Minibinder variants against a glyoxalase-family protein

The target was a glyoxalase/bleomycin resistance protein/dioxygenase from the Terrabacteria group, possibly represented here by a single domain.

Target sequence: MAEFTSYEPGTPSWVDVASSDLASSKAFYGALFGWEAQDLPDPAAGGYGFFLLRGKLVAGYGPTMAPGQPSAWATYIQVDDADKTAEAVRGAGGSVLAPPMDIPGDAGRMAVCTDREGAFFSVFQPNQHKGAQLANEPGAFCWNELDSRDLDAAKAFYPAVFGWTVEGGADGGWEYYEWKRGGTATIGGLMPMPPGAPAAVPPHWVTYFAVADTDAAIAQANGLGATTLAGPMDSPAGRFAVLAGPQGEVFAVIKL

The starting design was a helical minibinder of 64 residues: SEKEEQMEEFVEAFEEVLDENDLDFEEFLEAFGEALEEFEEFGFTPYEQQVLFYILVAKYAKRQ

The two are predicted to dock like this:
């Protein structure tokens, strides 16, 4: 089932891009994934809008919060109580960069956090906005992966905050782990920083978008001003690549 | 490489700002933008600016 009307707490339920050039981002993702952009009409939304595929929500977009802030994709993990989750983040050794706040239009309540390594993510307590309506299909997000430089810190932090468990391990020198909700539902990935990443790149979450043809998506993205950071590569889950969009925002594409 | 050295120089300079000032997150964002202007001659690409931002968010968060 690729259509969603709700998500369980502890599940990545939404992604959005903060962009330093919204017109450029709308054109790029519109061409690459077939998304239509729809600005929210309320001025209180501050230029935020929705990307749609077949009239269904797939992602959000908005301006960066400050001059000089770079463009980036953000992962939102759904929670029952944003305030209690922010407390749990602090108690687990993370940080709360933006404290819990109500989102205009009664969309919900959110906070911006980091784990122990400084990898940021958002938590989202839904109200009127229920998260992405399409996921796990071409043109929608399908995976969220933490690339970590301290797996032990990650394996201590996320279970303490979200109740996740972790499965997986090293196989022939390759390490990959899956985050589980309720012991059984796979909700994302955890791995050591990829061998191809520059040494300076810090721990971070990567949003993966499903595509019908990874090599075609790379070629199209690069023709539109993206840069290939890693891949294409074959994995057990599919053929994927990591890209930087025209404003430097990192995302990945994968054929499932 | 020269770009890696330039990125290290930027990070070290900004860490002094973090050590000498007690910034909230909004002030951090403004200071980061000002630092990019001071170092504009290094010609960091948008991706390099994102990497610098993530590095410094992590360092900022550890100081909190």
């Amino acid at each position: 089932m690729a259509e969603f009307t709700s998500y369980e707490p502890g599940t990545p339920s939404w992604v959005d891009v903060a962009s330093s050039d919204l017109a450029s981002s709308k054109a790029f993702y519109g061409a690459l994934f077939g998304w239509e952009a729809q600005d929210l009409p309320d001025p209180a939304a501050g230029g935020y809008g929705f990307f749609l595929l077949r009239g269904k929500l797939v992602a959000g977009y908005g301006p960066t919060m400050a001059p000089g802030q770079p463009s980036a994709w953000a992962t939102y993990i759904q929670v029952d109580d944003a305030d209690k989750t922010a407390e749990a983040v602090r108690g687990a050794g993370g940080s709360v960069l933006a404290p819990p706040m109500d989102i205009p239009g009664d969309a919900g309540r959110m906070a911006v956090c980091t784990d122990r390594e400084g990898a940021f993510f958002s938590v989202f307590q839904p109200n009127q906005h229920k998260g992405a309506q399409l996921a796990n299909e071409p043109g929608a997000f399908c995976w969220n992966e933490l690339d970590s430089r301290d797996l032990d810190a990650a394996k201590a932090f996320y279970p303490a905050v979200f109740g996740w468990t972790v499965e997986g391990g090293a196989d022939g020198g390759w390490e990959y782990y899956e985050w589980k909700r309720g012991g059984t539902a796979t909700i994302g990935g955890l791995m050591p920083m990829p061998p191809g990443a520059p040494a300076a790149v810090p721990p971070h979450w990567v949003t993966y978008f499903a595509v019908a043809d990874t090599d075609a998506a790379i070629a199209q993205a690069n023709g539109l001003g993206a840069t290939t950071l890693a891949g294409p590569m074959d994995s057990p889950a599919g053929r994927f690549a990591v890209l930087a969009g025209p404003q430097g925002e990192v995302f990945a594409v994968i054929k499932l | 490489s020269e770009k890696e050295e330039q990125m290290e120089e930027f990070v070290e300079a900004f860490e002094e700002v973090l050590d000498e000032n007690d910034l909230d997150f909004e002030e951090f964002l403004e200071a980061f933008g000002e630092a990019l202007e001071e170092f504009e001659e290094f010609g960091f690409t948008p991706y390099e600016q994102q990497v610098l931002f993530y590095i410094l968010v992590a360092k900022y968060a550890k100081r909190q």

The site combined strand residues of the target, including L97, F120, H204 and L229, with several loops, notably M65 to S71 and A200 to P202. The binder laid its third helix across this surface, with its second helix beside the M65 loop. Every target residue mentioned here is numbered 65 or above, and lower numbers belong to the binder. All structures and binding outcomes were computed, and nothing was measured in the laboratory. Each variant was built on the incumbent, the best design up to that point, and compared with it.

1. The first variant, F25H/G33N, was predicted to bind less well than the starting design. In the second helix, F25 had rested on target L97, while G33 had only grazed P67 and G68. The variant could not be placed on the target with confidence, so its contacts were unknown. Losing a hydrophobic contact or crowding the loop could each have hurt, but the pair did not distinguish them. The starting design stayed.

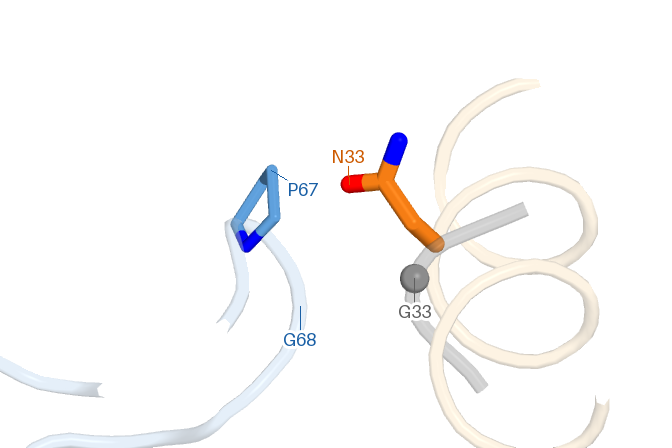
G33N beside target P67 and G68, with the old side chain in gray, the new one in orange and the target's residues in blue. In every panel, a dashed line is a polar contact in that particular model; the text follows the consensus of the predictions, so the two can differ.

2. For Y54F, the prediction was stronger binding. Y54, midway along the third helix, had sat against target F120, P202 and H204. Phenylalanine kept these partners and added A72, while binder Q50 gained a hydrogen bond to the G248 backbone and a contact with E249. I would infer that this largely nonpolar pocket had little use for a hydroxyl, which is costly to bury without a partner. Y54F was carried forward.

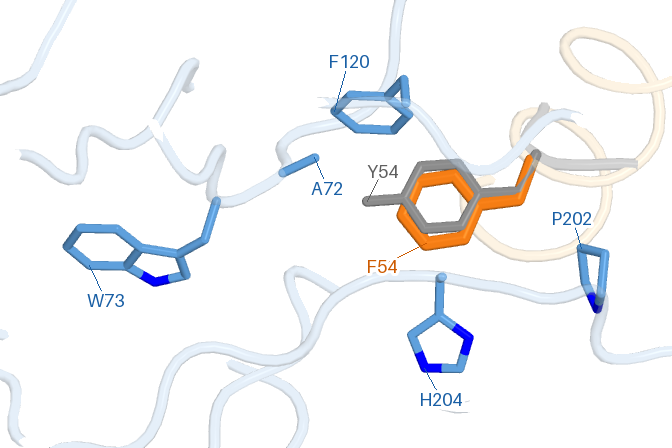
Y54F among target A72, W73, F120, P202 and H204.

3. Introducing F53W lowered predicted binding sharply. F53, also on the third helix, had lain against target Q69 and P70, an arrangement that suits a flat ring because proline stacks well on aromatic faces. With tryptophan, no reliable pose emerged. The larger indole may not have fitted against the loop, and F53 was retained.

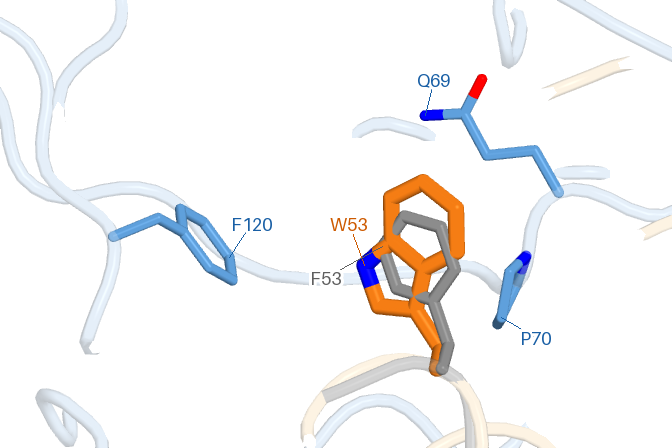
F53W with target Q69, P70 and F120.

4. The modeled complex suggested that E30Y/A58M loosened binding considerably. E30 had scarcely reached target A66, whereas tyrosine lay on A66 and P67. Methionine kept the G118 contact of A58 and extended to P202. However, binder Q50 lost its hydrogen bond to G248 and its contact with E249. The added bulk may have shifted the binder, though neither replacement could be singled out, and both were dropped.

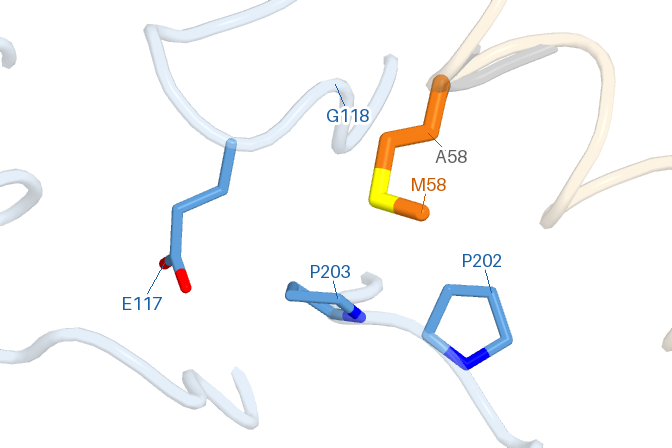
A58M near target E117, G118, P202 and P203.

5. The sequence containing L29G/E30V bound more tightly in the prediction. L29 had pressed on target M65, A66 and Q69, while glycine merely brushed A66 and P67. Next door, valine settled on A66, which glutamate had hardly reached. Removing bulk may have eased the fit of the second helix against the loop, and valine offered a nonpolar partner for the alanine. The credit could not be divided, and both replacements entered the incumbent.

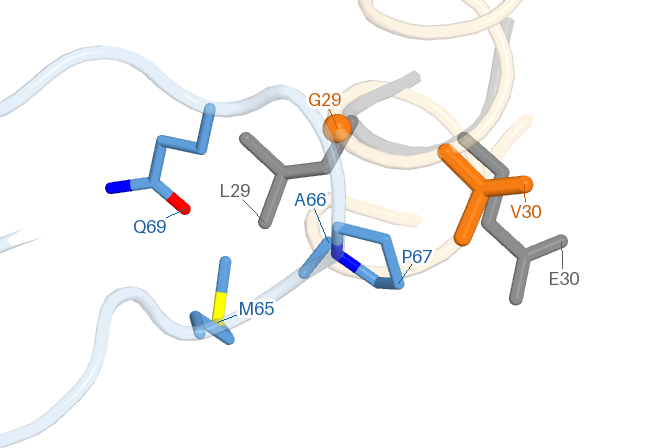
L29G/E30V alongside target M65, A66, P67 and Q69.

6. Next came L56A, which was predicted to help binding. Neither leucine nor alanine at this third-helix position made a lasting contact with the target, but the neighboring binder residue V57 now reached target F120. The effect was presumably indirect, perhaps through a small change in how the binder's helices sat together. L56A was kept.

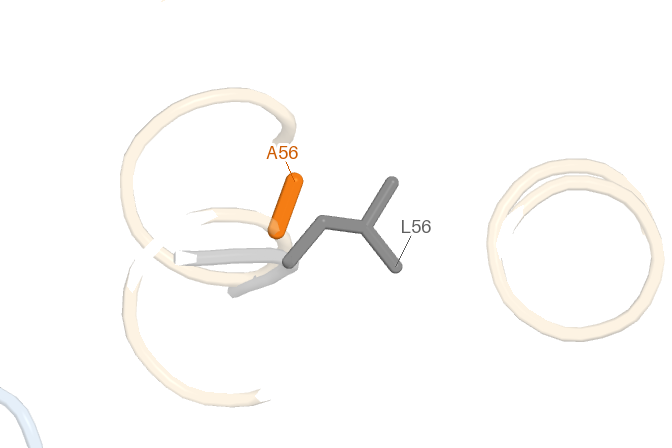
L56A, with no target residue close enough to be drawn.

7. With F53Y, computed binding was weaker than the incumbent's. Tyrosine preserved the packing on target Q69 and P70 and added a hydrogen bond to Q69, so the contacts did not explain the decline. One possibility is that the bond failed to repay the cost of stripping water from the hydroxyl. Phenylalanine stayed.

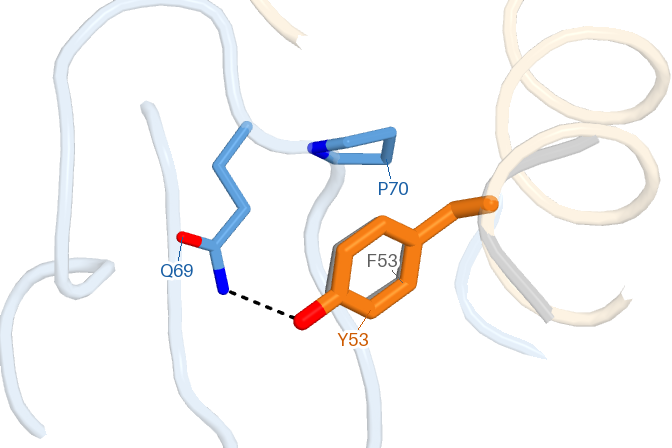
F53Y against target Q69 and P70.

8. Introducing G29L/G33D reduced predicted binding greatly. Both glycines had only skimmed the target loop. Leucine again engaged M65, A66 and Q69, and aspartate met P67 and G68. Meanwhile, contacts disappeared along the third helix: Q50 with target G248, V57 with F120, and A58 with G118. The two side chains together may have propped the binder away from the rest of the site. Neither was adopted.

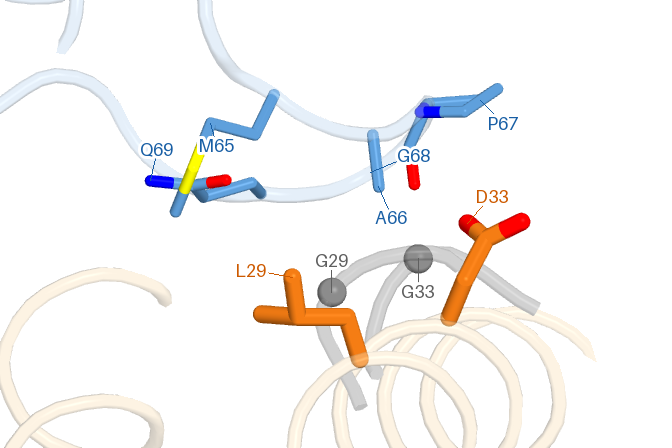
G29L/G33D along target M65, A66, P67, G68 and Q69.

9. The model suggested that Q49M loosened binding. Glutamine and methionine alike made only glancing contact with target P70, and binder V51 lost its contact with A200. The more hydrophobic side chain thus found no new packing near the start of the third helix, although the reason for the change at V51 was unclear. Q49 was retained.

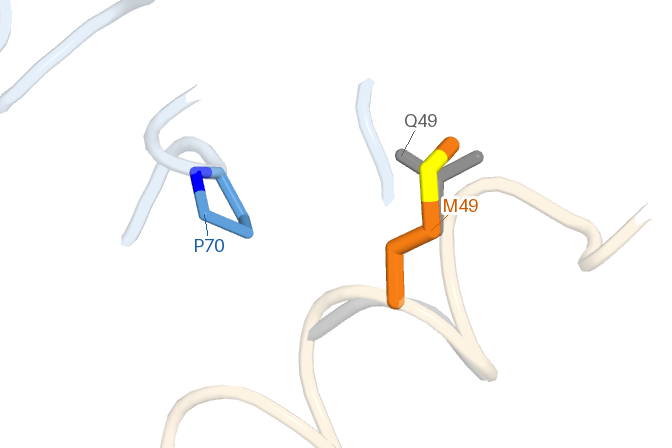
Q49M near target P70.

10. The sequence carrying G33N alone was predicted to bind far more loosely. Where glycine had lightly touched target P67, G68 and Q69, asparagine formed a hydrogen bond to the P67 backbone and packed on G68. Binder V57, however, lost target F120, as it had in the G33D-containing variant. Together with variants 1 and 8, this suggested that the helix passed too close to the loop to accommodate a side chain of this size. G33 stayed.

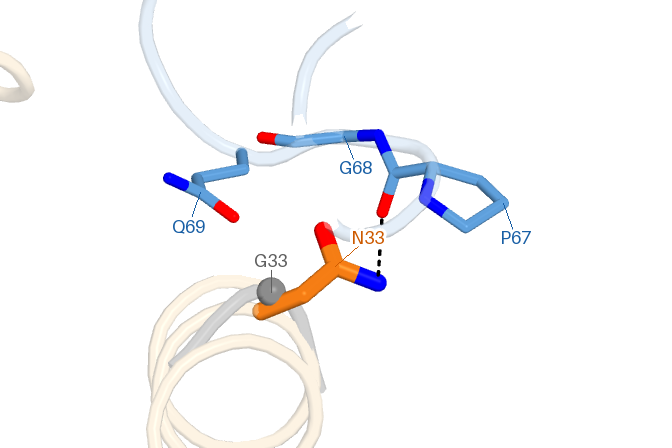
G33N next to target P67, G68 and Q69.

11. Turning to V51I/F54M, predicted binding was about unchanged. Isoleucine contacted target A200 and V201 just as valine had. Methionine held on to P202 and H204 but lost the F120 contact made by phenylalanine. Both positions appeared to tolerate another hydrophobic side chain, though a gain at one could have masked a loss at the other. The incumbent stood.

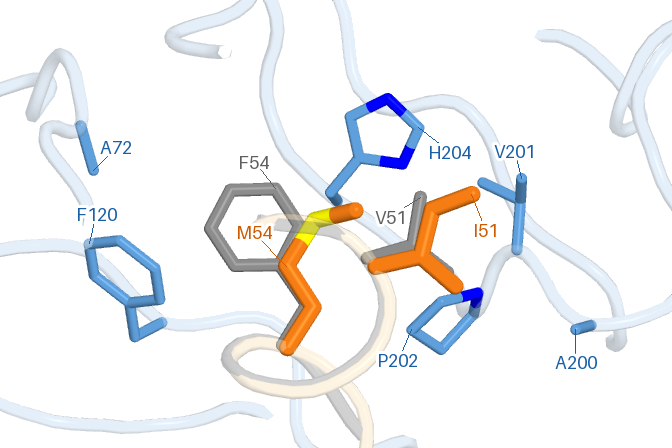
V51I/F54M among target A72, F120, A200, V201, P202 and H204.

12. The P46Y/F53Y variant was computed to bind much less strongly. P46, at the start of the third helix, had rested on target Q247, and F53 on Q69 and P70. The variant's placement was too uncertain for contacts to be read. F53Y had already been unfavorable alone, and replacing a proline well suited to a helix's first turn may have compounded the problem. Both were discarded.

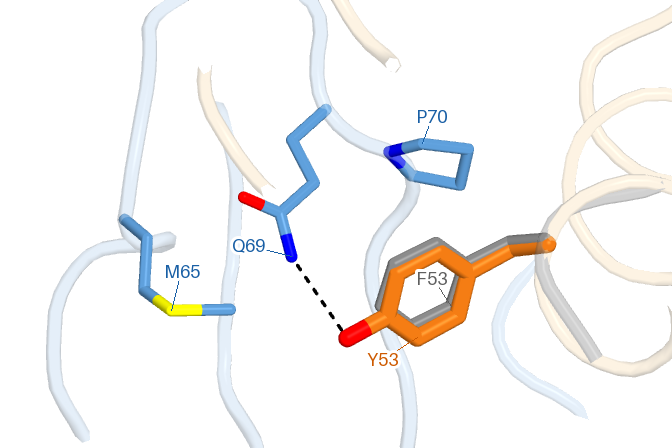
F53Y with target M65, Q69 and P70.

13. Introducing F53L caused a large fall in predicted binding. Leucine kept target P70 but not Q69, and binder V57 lost F120. Binder Q49 gained packing on P70 and Q50 a hydrogen bond to the V250 backbone, without making up the difference. Hydrophobicity alone seemed insufficient here, probably because a branched side chain could not cover the loop as the ring did. F53 remained.

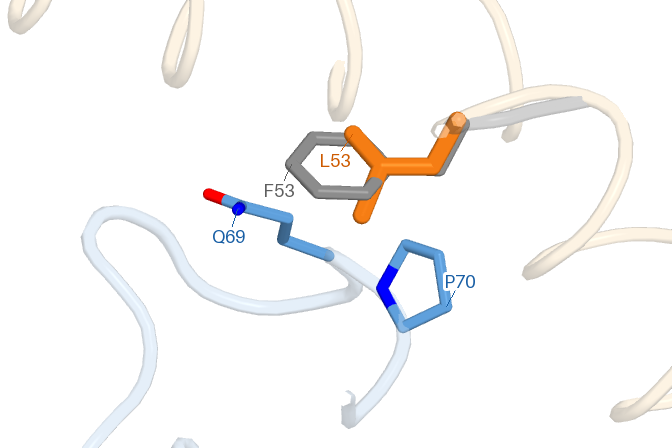
F53L beside target Q69 and P70.

14. Modeling indicated that L36E weakened binding substantially. L36, on the second helix, had packed on target P70, whereas glutamate made only faint contact with G68, Q69 and P70. A carboxylate is a poor partner for a proline ring, and the likely cost was the loss of nonpolar cover over it. Leucine was kept.

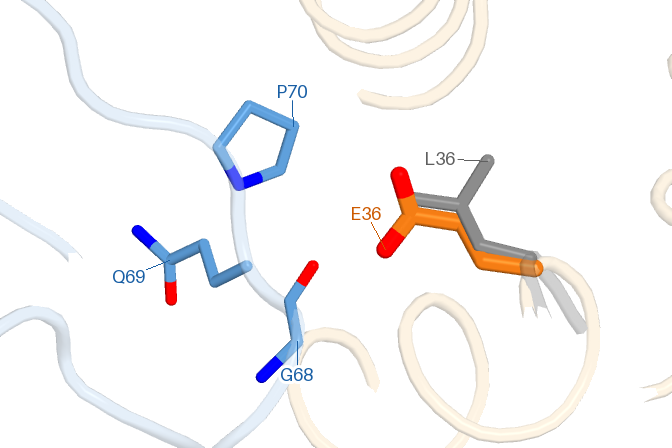
L36E near target G68, Q69 and P70.

15. The sequence containing Q50R bound much more loosely in the calculation. Glutamine had lain against target G248 and E249. Arginine instead contacted P70 and V250, with no salt bridge to E249, and binder Y47 lost A244. The longer, charged side chain apparently fitted poorly and unsettled the nearby packing, so Q50 stayed.

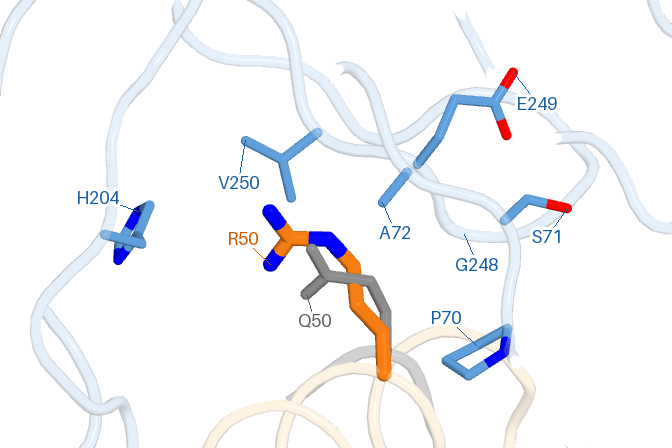
Q50R among target P70, S71, A72, H204, G248, E249 and V250.

16. As for F53N, it was predicted to hurt binding badly. Like leucine, asparagine kept target P70 and lost Q69, and binder V57 again came away from F120. Since smaller, larger and hydroxylated side chains had all fared worse, the position seemed to require the particular shape and nonpolar face of phenylalanine. The incumbent was unchanged.

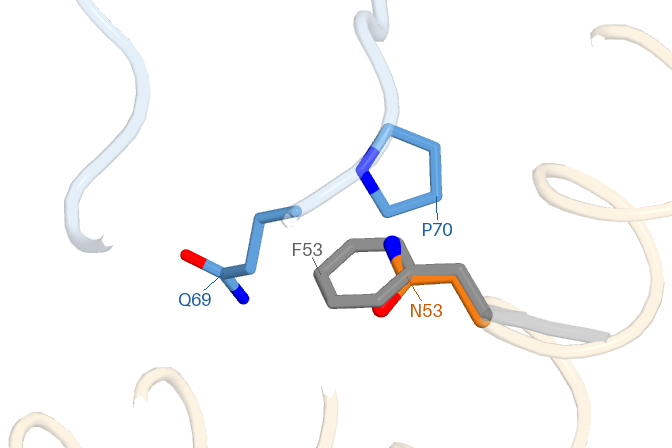
F53N against target Q69 and P70.

17. For G29A, predicted binding was stronger than the incumbent's. Glycine had only brushed target M65, A66 and Q69, while the alanine methyl packed on M65. Alanine also favors a helix more than glycine does, so it plausibly steadied the second helix and filled a small gap without the bulk of leucine. G29A was carried forward.

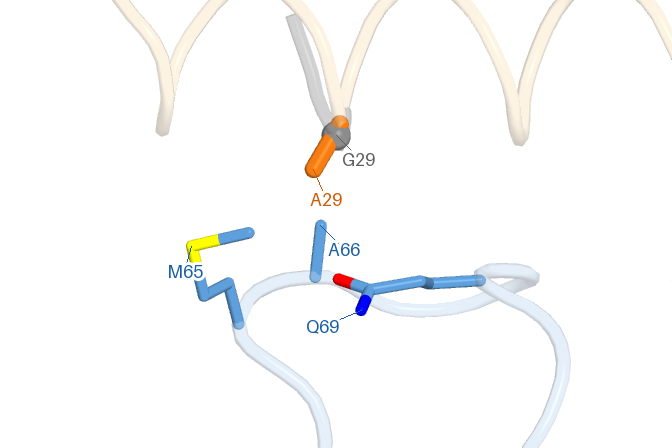
G29A beside target M65, A66 and Q69.

The best design overall was this last variant, L29A/E30V/Y54F/L56A relative to the start. It was predicted to bind far better than the starting design, with a confidently modeled interface.

Final sequence: SEKEEQMEEFVEAFEEVLDENDLDFEEFAVAFGEALEEFEEFGFTPYEQQVLFFIAVAKYAKRQ

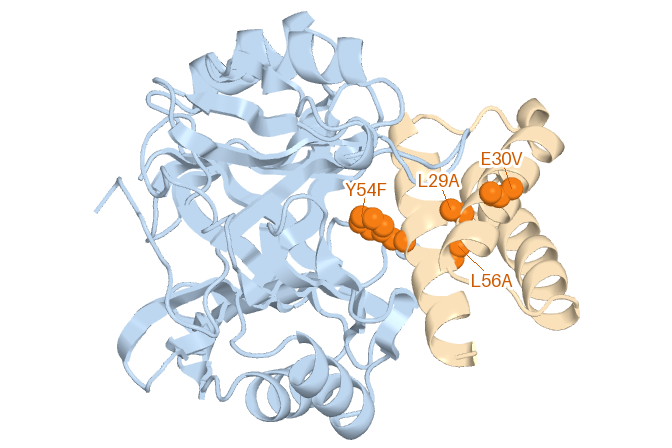
The whole final complex, with the target in pale blue, the binder in pale orange and the side chains that differ from the start as orange spheres.

For this target, the predictions favored a largely nonpolar third helix. Position 54 did better with phenylalanine than tyrosine in the pocket of target A72, F120, P202 and H204, and methionine was tolerated alongside V51I. Position 53 needed phenylalanine against target Q69 and P70, and position 50 preferred glutamine to arginine beside G248. Binder V51 and I55 covered the A200 loop, while V57 reached F120, helped indirectly by alanine at 56. Binder Y47 on L229 and A244, Y60 on L97, and the backbone hydrogen bond from A61 to S95 also contributed contacts, but were never varied.

On the second helix, the predictions favored compact residues facing the target's M65 loop: alanine at 29, glycine at 33, and valine at 30, which was tested only with L29G. Leucine at 36 supplied nonpolar cover for target P70. They disfavored charge at 36 or 50, asparagine at 33, methionine at 49 and every replacement tried at 53. Extra local contacts, even hydrogen bonds, did not ensure better predicted binding, particularly when the third helix lost packing elsewhere.